The target is a cyanovirin-N domain-containing protein from the Colletotrichum acutatum species complex: MKLMTGIITAMIAFFATTSFAESEGGFMEPCKTVSLKEAFYKPCKECPRRAFYKVLAGCTALDGKPYDNELNLNLCLVNDHGKIQWRRRGGFDKSCEKCSLGKANKKKVEMTCYCADGVNKELRMNIIDLNKRIELRGNTIWCGEEMGIASTLK

The starting design is an 88-residue minibinder: MVELISAEEFEKLSEKEKTEYLEKLMKEALEFFKKEREKNPEEAEKELFDLLEEIKKKYVPGMSDELKDVFMFLYYEAIDQFLEDEEN

This is the structural model for those sequences.
């Protein structure tokens, strides 16, 4: 009996077709005043307050004009069994908490979070450099195929 | 049949009215495209995501900072809920 052929093929094809559309990163060069914010929203009266992490950045576009940028990191990151990785629409903050930015310069900006591994009750510390895959395209920051929100400064 | 009011009409709404409009709009869009998914799943997904981008483009210029947070949440939740139901 060859019961495993279909399962192996499906799993291989699934992994082979998923690439985070490679973004060059490097948003820390044209952007400054980069910060991380935990935003909150209560979707209904009886619902728990929901939170998500977003990156805020003031970016100078190629037209020389400044734009305020915001990007929901759930569009960019996944918690894969206690390890943060780049994945489109990965929803990492469902199981990560206490995220903060460390030291930043034009070449990196590290985010530290504590993430569940799904097996133990303890959270794993993760450090990920957001400058690796977040880039400025035009006036808006992107992670892969996911676009943030840009607005003019006032 | 998801109809969008104009950007001008949206900007005239109070903050409460803008929030309620966006919440209703996203809920109705999600419900509509979940139904369309039964007929043509690839087309329904594309059309939902195109609509979400149109909503962002049209209404974000008229949003306060607080409302942008609400919208960013609703935008992601619509995507997440649409895709999550495919796993059954």
């Amino acid at each position: 009996m060859k019961l495993m052929t279909g399962i192996i093929t499906a799993m291989i094809a699934f992994f082979a077709t998923t690439s985070f559309a490679e973004s060059e990163g490097g948003f820390m060069e044209p952007c400054k005043t980069v910060s991380l914010k935990e935003a909150f929203y209560k979707p209904c009266k009886e619902c728990p307050r929901r939170a998500f992490y977003k990156v805020l950045a003031g970016c100078t576009a190629l037209d020389g004009k400044p734009y305020d940028n915001e990007l929901n990191l759930n569009l960019c990151l996944v918690n894969d069994h206690g390890k943060i990785q780049w994945r489109r629409r990965g929803g990492f903050d469902k199981s990560c908490e206490k995220c903060s930015l460390g030291k930043a310069n034009k070449k990196k900006v590290e985010m530290t979070c504590y993430c569940a591994d799904g097996v133990n009750k303890e959270l794993r510390m993760n450090i990920i450099d957001l400058n690796k895959r977040i880039e400025l395209r035009g006036n808006t920051i992107w992670c892969g195929e996911e676009m943030g929100i840009a607005s003019t400064l006032k | 049949m998801v109809e969008l009011i104009s950007a001008e009409e949206f900007e005239k709404l109070s903050e409460k009215e803008k929030t309620e409009y966006l919440e209703k709009l996203m809920k109705e869009a999600l419900e509509f495209f979940k139904k369309e998914r039964e007929k043509n799943p690839e087309e329904a997904e594309k059309e939902l995501f195109d609509l979400l981008e149109e909503i962002k483009k049209k209404y974000v210029p008229g949003m306060s900072d607080e409302l942008k947070d609400v919208f960013m949440f609703l935008y992601y939740e619509a995507i997440d809920q649409f895709l999550e139901d495919e796993e059954n």

The site combines a strand surface, including target Tyr41, Phe52, Lys54, Glu70 and Ile149, with a basic patch around target Arg89 and Lys94. Binder helix 4 supplies most of the contacts, with support from helices 2 and 3. All structures and binding outcomes here come from computation rather than measurement. Each step mutates the best design so far, called the incumbent.

Step 1 makes Y76E in helix 4, where the tyrosine rests against target Asn74, Leu75 and Arg89. Predicted affinity is far lower, and the binder cannot be placed reliably. A negative charge near the arginine apparently cannot replace the ring's packing.

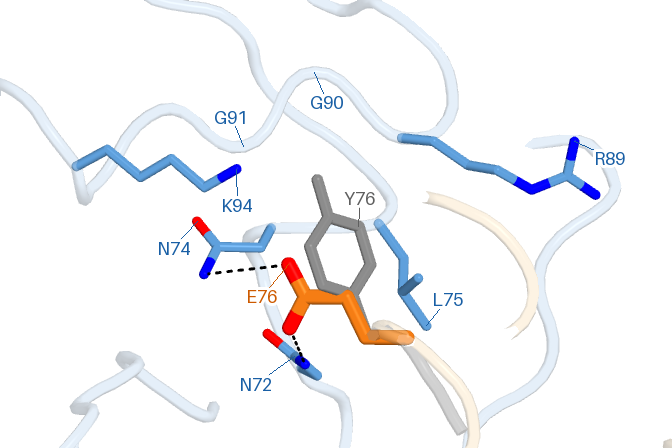
Y76E is shown with the old side chain gray, the new one orange, and target residues, including Asn74, Leu75 and Arg89, blue. In every panel, a dashed line is a polar contact in that particular model; the text counts only contacts that most of the models share.

Step 2 is E53W+E77W. Binder Glu53 in helix 3 grazes target Met147, and Glu77 in helix 4 forms a salt bridge with target Arg50. Computed binding goes down. Binder Trp53 lies against target Trp142 and Met147, while Trp77 finds no lasting partner. The added packing brings no net benefit, though neither mutation can be blamed alone.

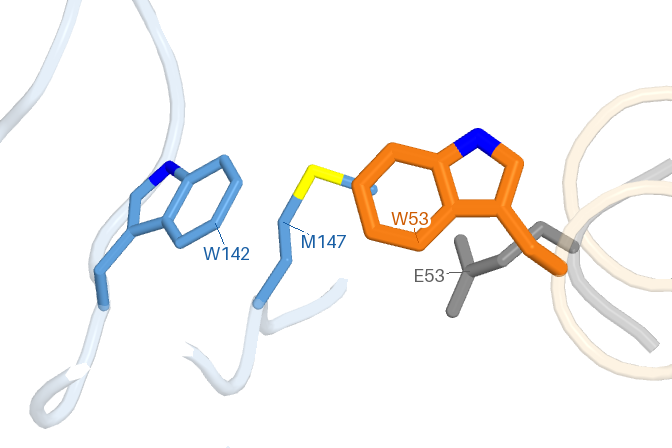
E53W is shown beside target Trp142 and Met147.

Step 3 introduces V70I+M72F in helix 4. Binder Val70 touches target Tyr41, while Met72 nestles among target Phe52, Lys54, Glu70, Leu71, Asn72 and Ile149. The calculation strongly disfavors the pair and yields no dependable complex. A rigid phenyl ring may fit poorly where methionine can flex, but the isoleucine could also contribute.

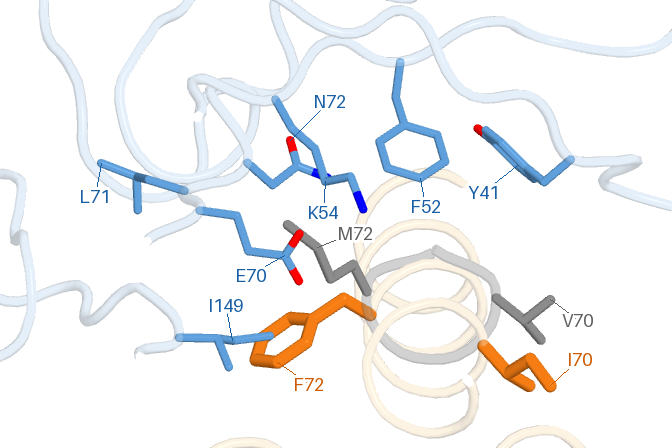
V70I+M72F appears with target Tyr41, Phe52, Glu70 and Ile149.

Step 4, D80G, replaces the helix 4 aspartate that pairs with target Lys94. The mutation is predicted to weaken binding. Glycine makes no persistent contact; elsewhere, binder Lys68 gains a salt bridge to target Glu70, and binder Lys56 loses its hydrogen bond to the target's Met147 backbone. Both the lost charge pair and glycine's low helix propensity may matter.

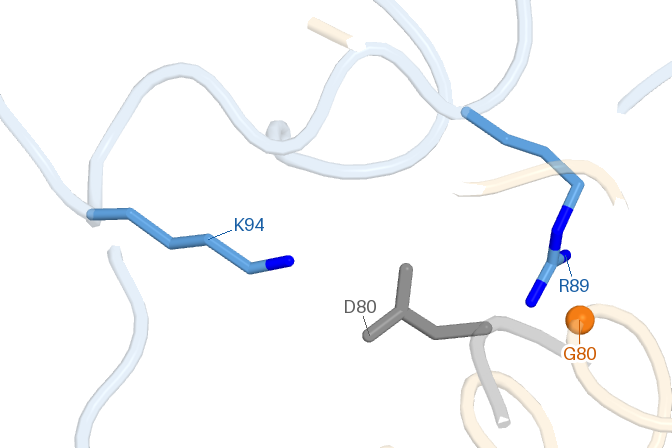
D80G is drawn with target Arg89 and Lys94.

Step 5 tests M72A, at the methionine seated among target Phe52, Glu70 and Ile149. Computed binding goes down sharply, and no credible binding mode emerges. Alanine is probably too short to engage this pocket.

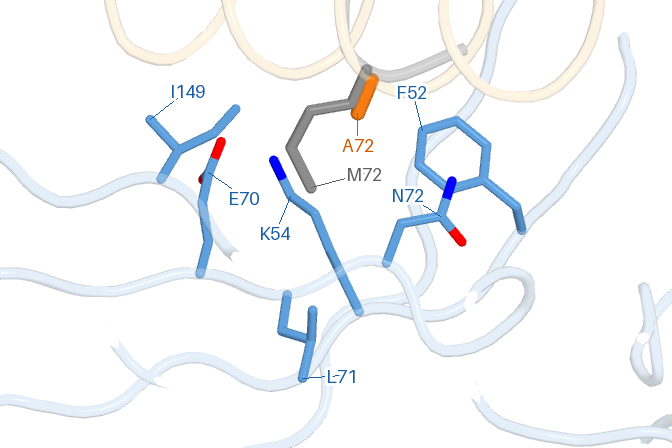
M72A is shown among target Phe52, Lys54, Glu70 and Ile149.

Step 6 makes E77Y, at the binder glutamate paired with target Arg50. Predicted affinity is essentially unchanged, and the starting design remains the incumbent. Tyrosine holds no steady contact, so this salt bridge appears dispensable.

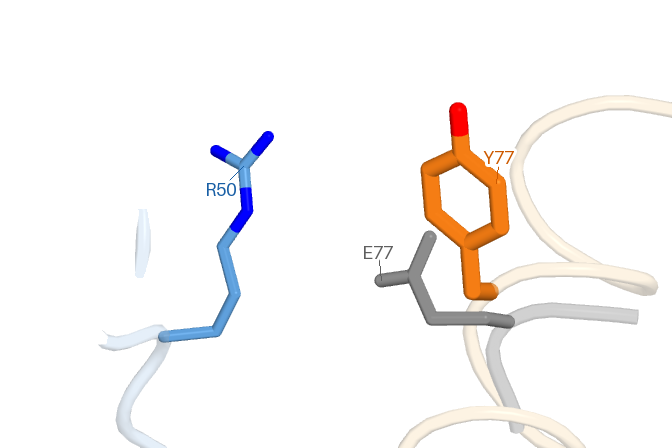
E77Y appears beside target Arg50.

Step 7 is F49D in helix 3, where the phenylalanine leans on target Arg89. Predicted affinity is higher, and this variant becomes the incumbent. Binder Asp49 forms salt bridges with target Arg88 and Arg89, suggesting that a carboxylate suits this basic loop better than an aromatic ring does.

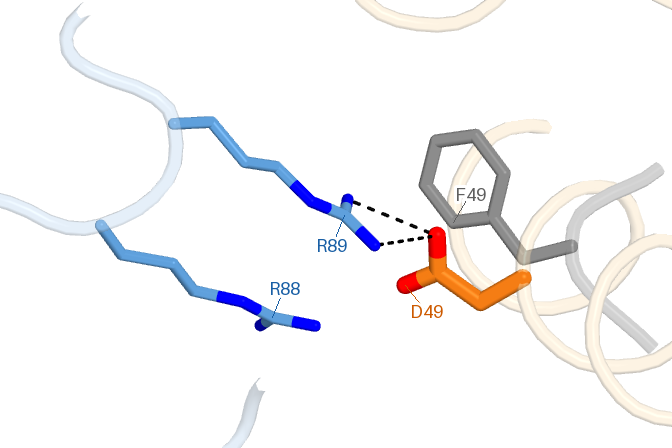
F49D is shown with target Arg88 and Arg89.

Step 8, V70M, changes the binder valine touching target Tyr41. Computed binding stays about level, and the mutation is not kept. Methionine still meets that ring, while binder Lys68 gains a salt bridge to target Glu70 and binder Glu77 loses its bridge to target Arg50. There seems to be room for a longer, flexible side chain, but no reward.

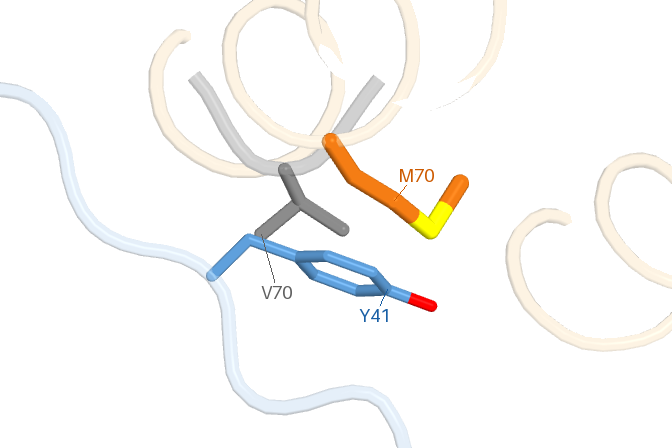
V70M is drawn next to target Tyr41.

Step 9 introduces Y75R+I79E in helix 4, where the tyrosine contacts target Leu75 and the isoleucine contacts target Arg89. The variant is far inferior by the score, and its position on the target is uncertain. Trading nonpolar packing for charges is the likely cost, although the two effects cannot be separated.

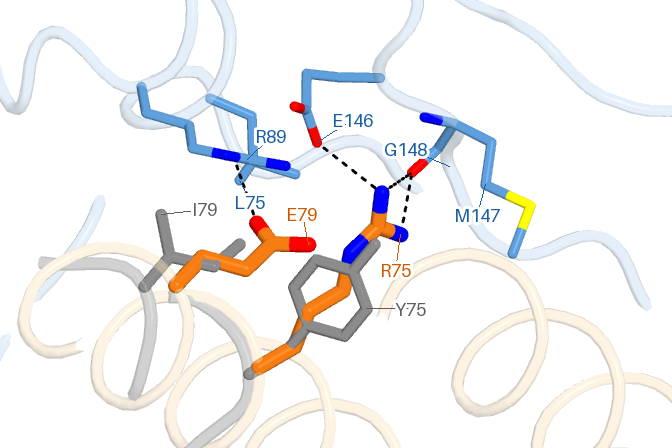
Y75R+I79E appears with target Leu75, Arg89 and Met147.

Step 10 is K56N+D69Y. Binder Lys56 in helix 3 hydrogen-bonds to the target's Met147 backbone. Binder Asp69 in helix 4 touches target Ala39 and pairs with target Lys54, close to the like charge of target Glu70. Together the mutations are predicted to weaken binding greatly. No trustworthy complex results, and the loss of either polar interaction could be responsible.

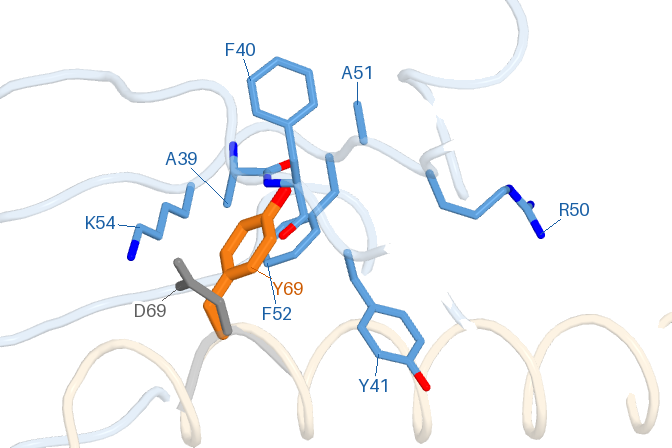
D69Y, laid onto the earlier design's pose, is shown with target Ala39, Phe52 and Lys54.

Step 11 makes D69Y alone, again replacing the partner of target Lys54. Predicted affinity is much lower, with no reliable placement, so this mutation is sufficient for a large loss. The site probably needs the aspartate's charge, its small size, or both.

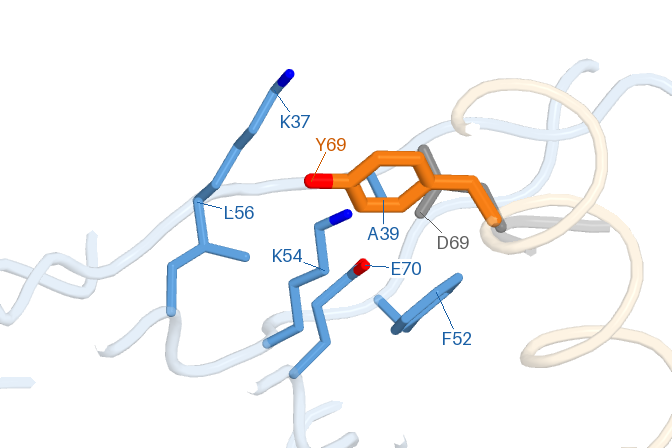
D69Y is overlaid on the earlier design's pose near target Lys37, Ala39, Lys54 and Glu70.

Step 12 tests E45M+V70F. Binder Glu45 in helix 3 forms a salt bridge with target Arg89, and binder Val70 meets target Tyr41. Computed binding goes down steeply. The methionine only brushes the arginine, while the phenylalanine keeps contact with the tyrosine. Binder Asp69 also leaves target Ala39, and binder Lys68 pairs with target Glu70. Lost charge complementarity, added bulk, or both may explain the decline.

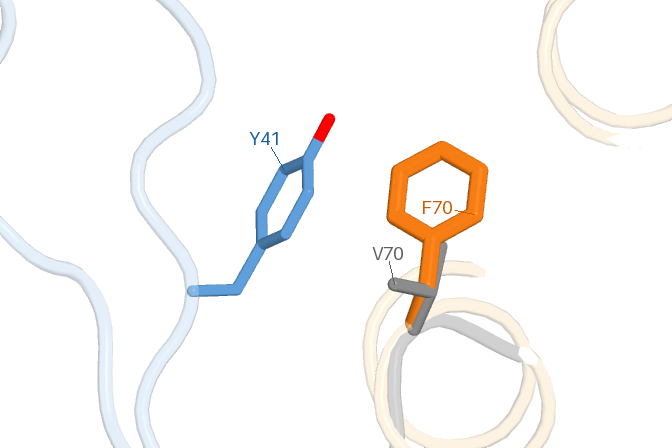
V70F is shown against target Tyr41.

Step 13, M72H, returns to the methionine in the pocket lined by target Phe52, Glu70 and Ile149. The score is about even, and the incumbent stays. Histidine touches those residues, hydrogen-bonds to target Glu70 and makes a backbone hydrogen bond to target Asn72; binder Asp69 gains a salt bridge to target Lys37. Polar bonding may offset the reduced packing.

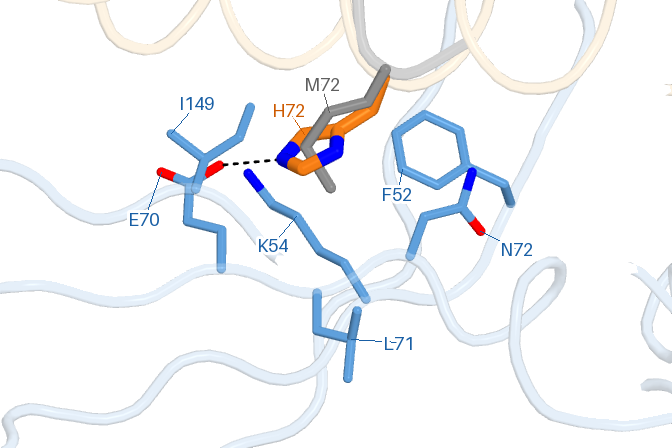
M72H appears among target Phe52, Glu70, Asn72 and Ile149.

Step 14 is E53I+F73V. Binder Glu53 only skims target Met147, whereas Phe73 in helix 4 sits against target Tyr41, Arg50 and Phe52. The calculation favors the pair, which joins F49D in the new incumbent. Isoleucine now packs against target Met147, and valine retains the phenylalanine's partners. Binder Thr19 and Glu23 gain packing with target Tyr41, as does binder Asp69 with target Phe52. The isoleucine may offer a better nonpolar match and the valine a closer approach, but neither is tested alone.

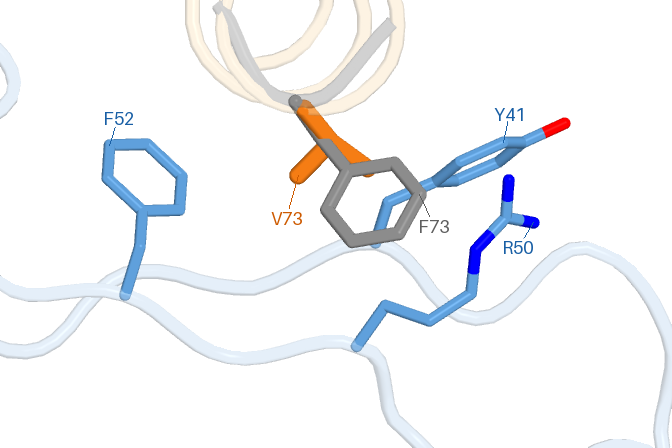
F73V is shown with target Tyr41, Arg50 and Phe52, the old binder laid onto the new pose.

Step 15 makes M72N, where the methionine still contacts target Phe52, Glu70, Ile149 and their neighbors. Predicted affinity hardly moves, so methionine is retained. Asparagine touches target Phe52 and hydrogen-bonds to target Glu70, while binder Asp65 no longer sits close to that like charge. Polar gains again seem to compensate for lost packing.

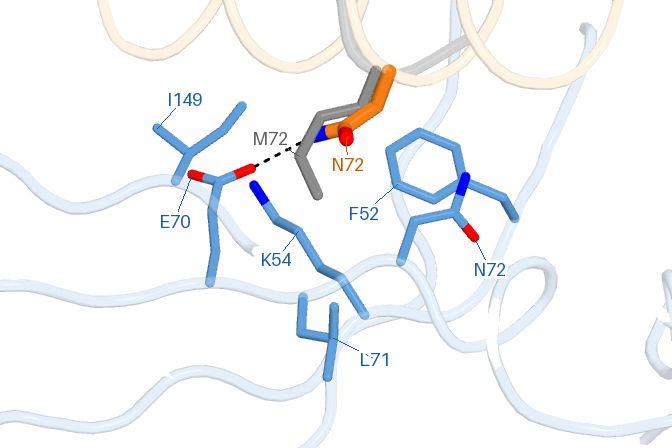
M72N is drawn with target Phe52, Lys54, Glu70 and Ile149.

Step 16 introduces T19I+P61N. Binder Thr19 in helix 2 rests on target Tyr41, and binder Pro61 lies in a loop without lasting target contact. The variant is inferior by the score. Isoleucine scarcely reaches the tyrosine, and asparagine finds no regular partner. Binder Lys57 and Lys68 gain packing with target Met147 and Ile149 respectively, but binder Met72 loses target Lys54 and Asn72, suggesting a shifted fit.

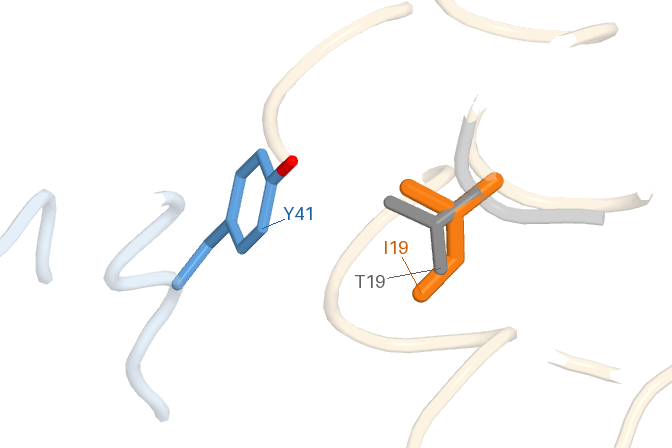
T19I appears beside target Tyr41.

Step 17 isolates P61N, at the loop proline that has no steady partner. Computed binding goes down. Asparagine likewise makes no stable contact; binder Lys68 gains packing with target Ile149, and binder Met72 loses target Lys54 and Leu71. Direct contacts do not explain the result, but proline's rigidity may help position helix 4.

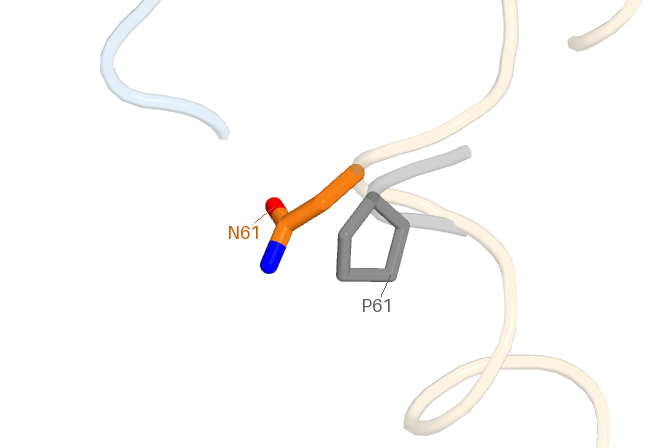
P61N is shown with no target residue close enough to draw.

Step 18 is E23T+D69L. Binder Glu23 in helix 2 packs against and hydrogen-bonds to target Tyr41, while binder Asp69 touches target Ala39 and Phe52 and pairs with target Lys54. The calculation heavily disfavors the variant and cannot place it with confidence. Losing the aspartate is a plausible cause, given D69Y, although E23T may share the blame.

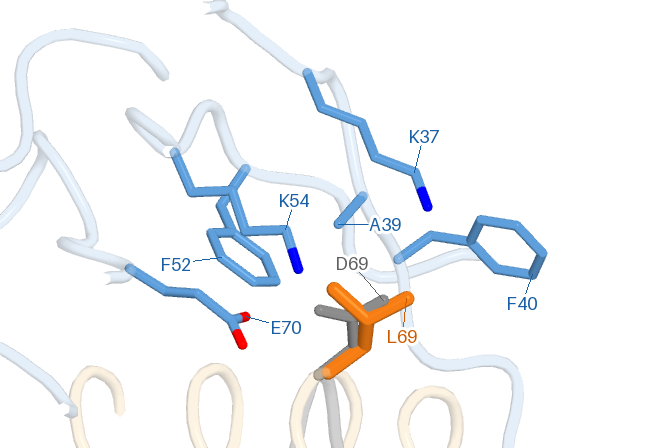
D69L is laid onto the earlier design's pose near target Ala39, Phe52 and Lys54.

The best design overall carries F49D+E53I+F73V, with a confidently modelled interface and much higher predicted affinity than the start: MVELISAEEFEKLSEKEKTEYLEKLMKEALEFFKKEREKNPEEAEKELDDLLIEIKKKYVPGMSDELKDVFMVLYYEAIDQFLEDEEN

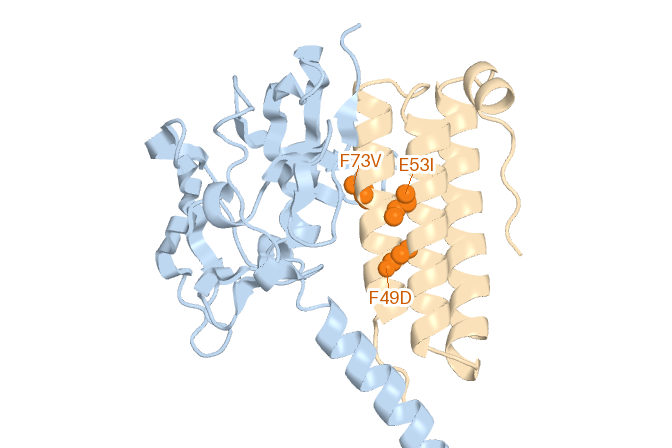
The final complex shows the target in pale blue and the binder in pale orange, with side chains that differ from the start as orange spheres.

Against this target, the predictions favor an interface carried by binder helix 4, with a small acidic residue at 69 facing target Lys54 and an aromatic one at 76 beside target Asn74 and Arg89. Binder position 72 takes methionine, or histidine or asparagine able to hydrogen-bond to target Glu70. The target's basic patch is best met by acids at binder 49 and 80, and perhaps 45. Isoleucine at binder 53 and valine at 73 are favored as a pair, while 70 accepts valine or methionine and 77 need not be charged.

The predictions argue against glutamate at binder 76, alanine at 72, tyrosine at 69, glycine at 80 and asparagine in place of the loop proline at 61. Paired mutations also suggest caution with phenylalanine at 70 or 72, and with charges in place of the packing side chains at 75 and 79.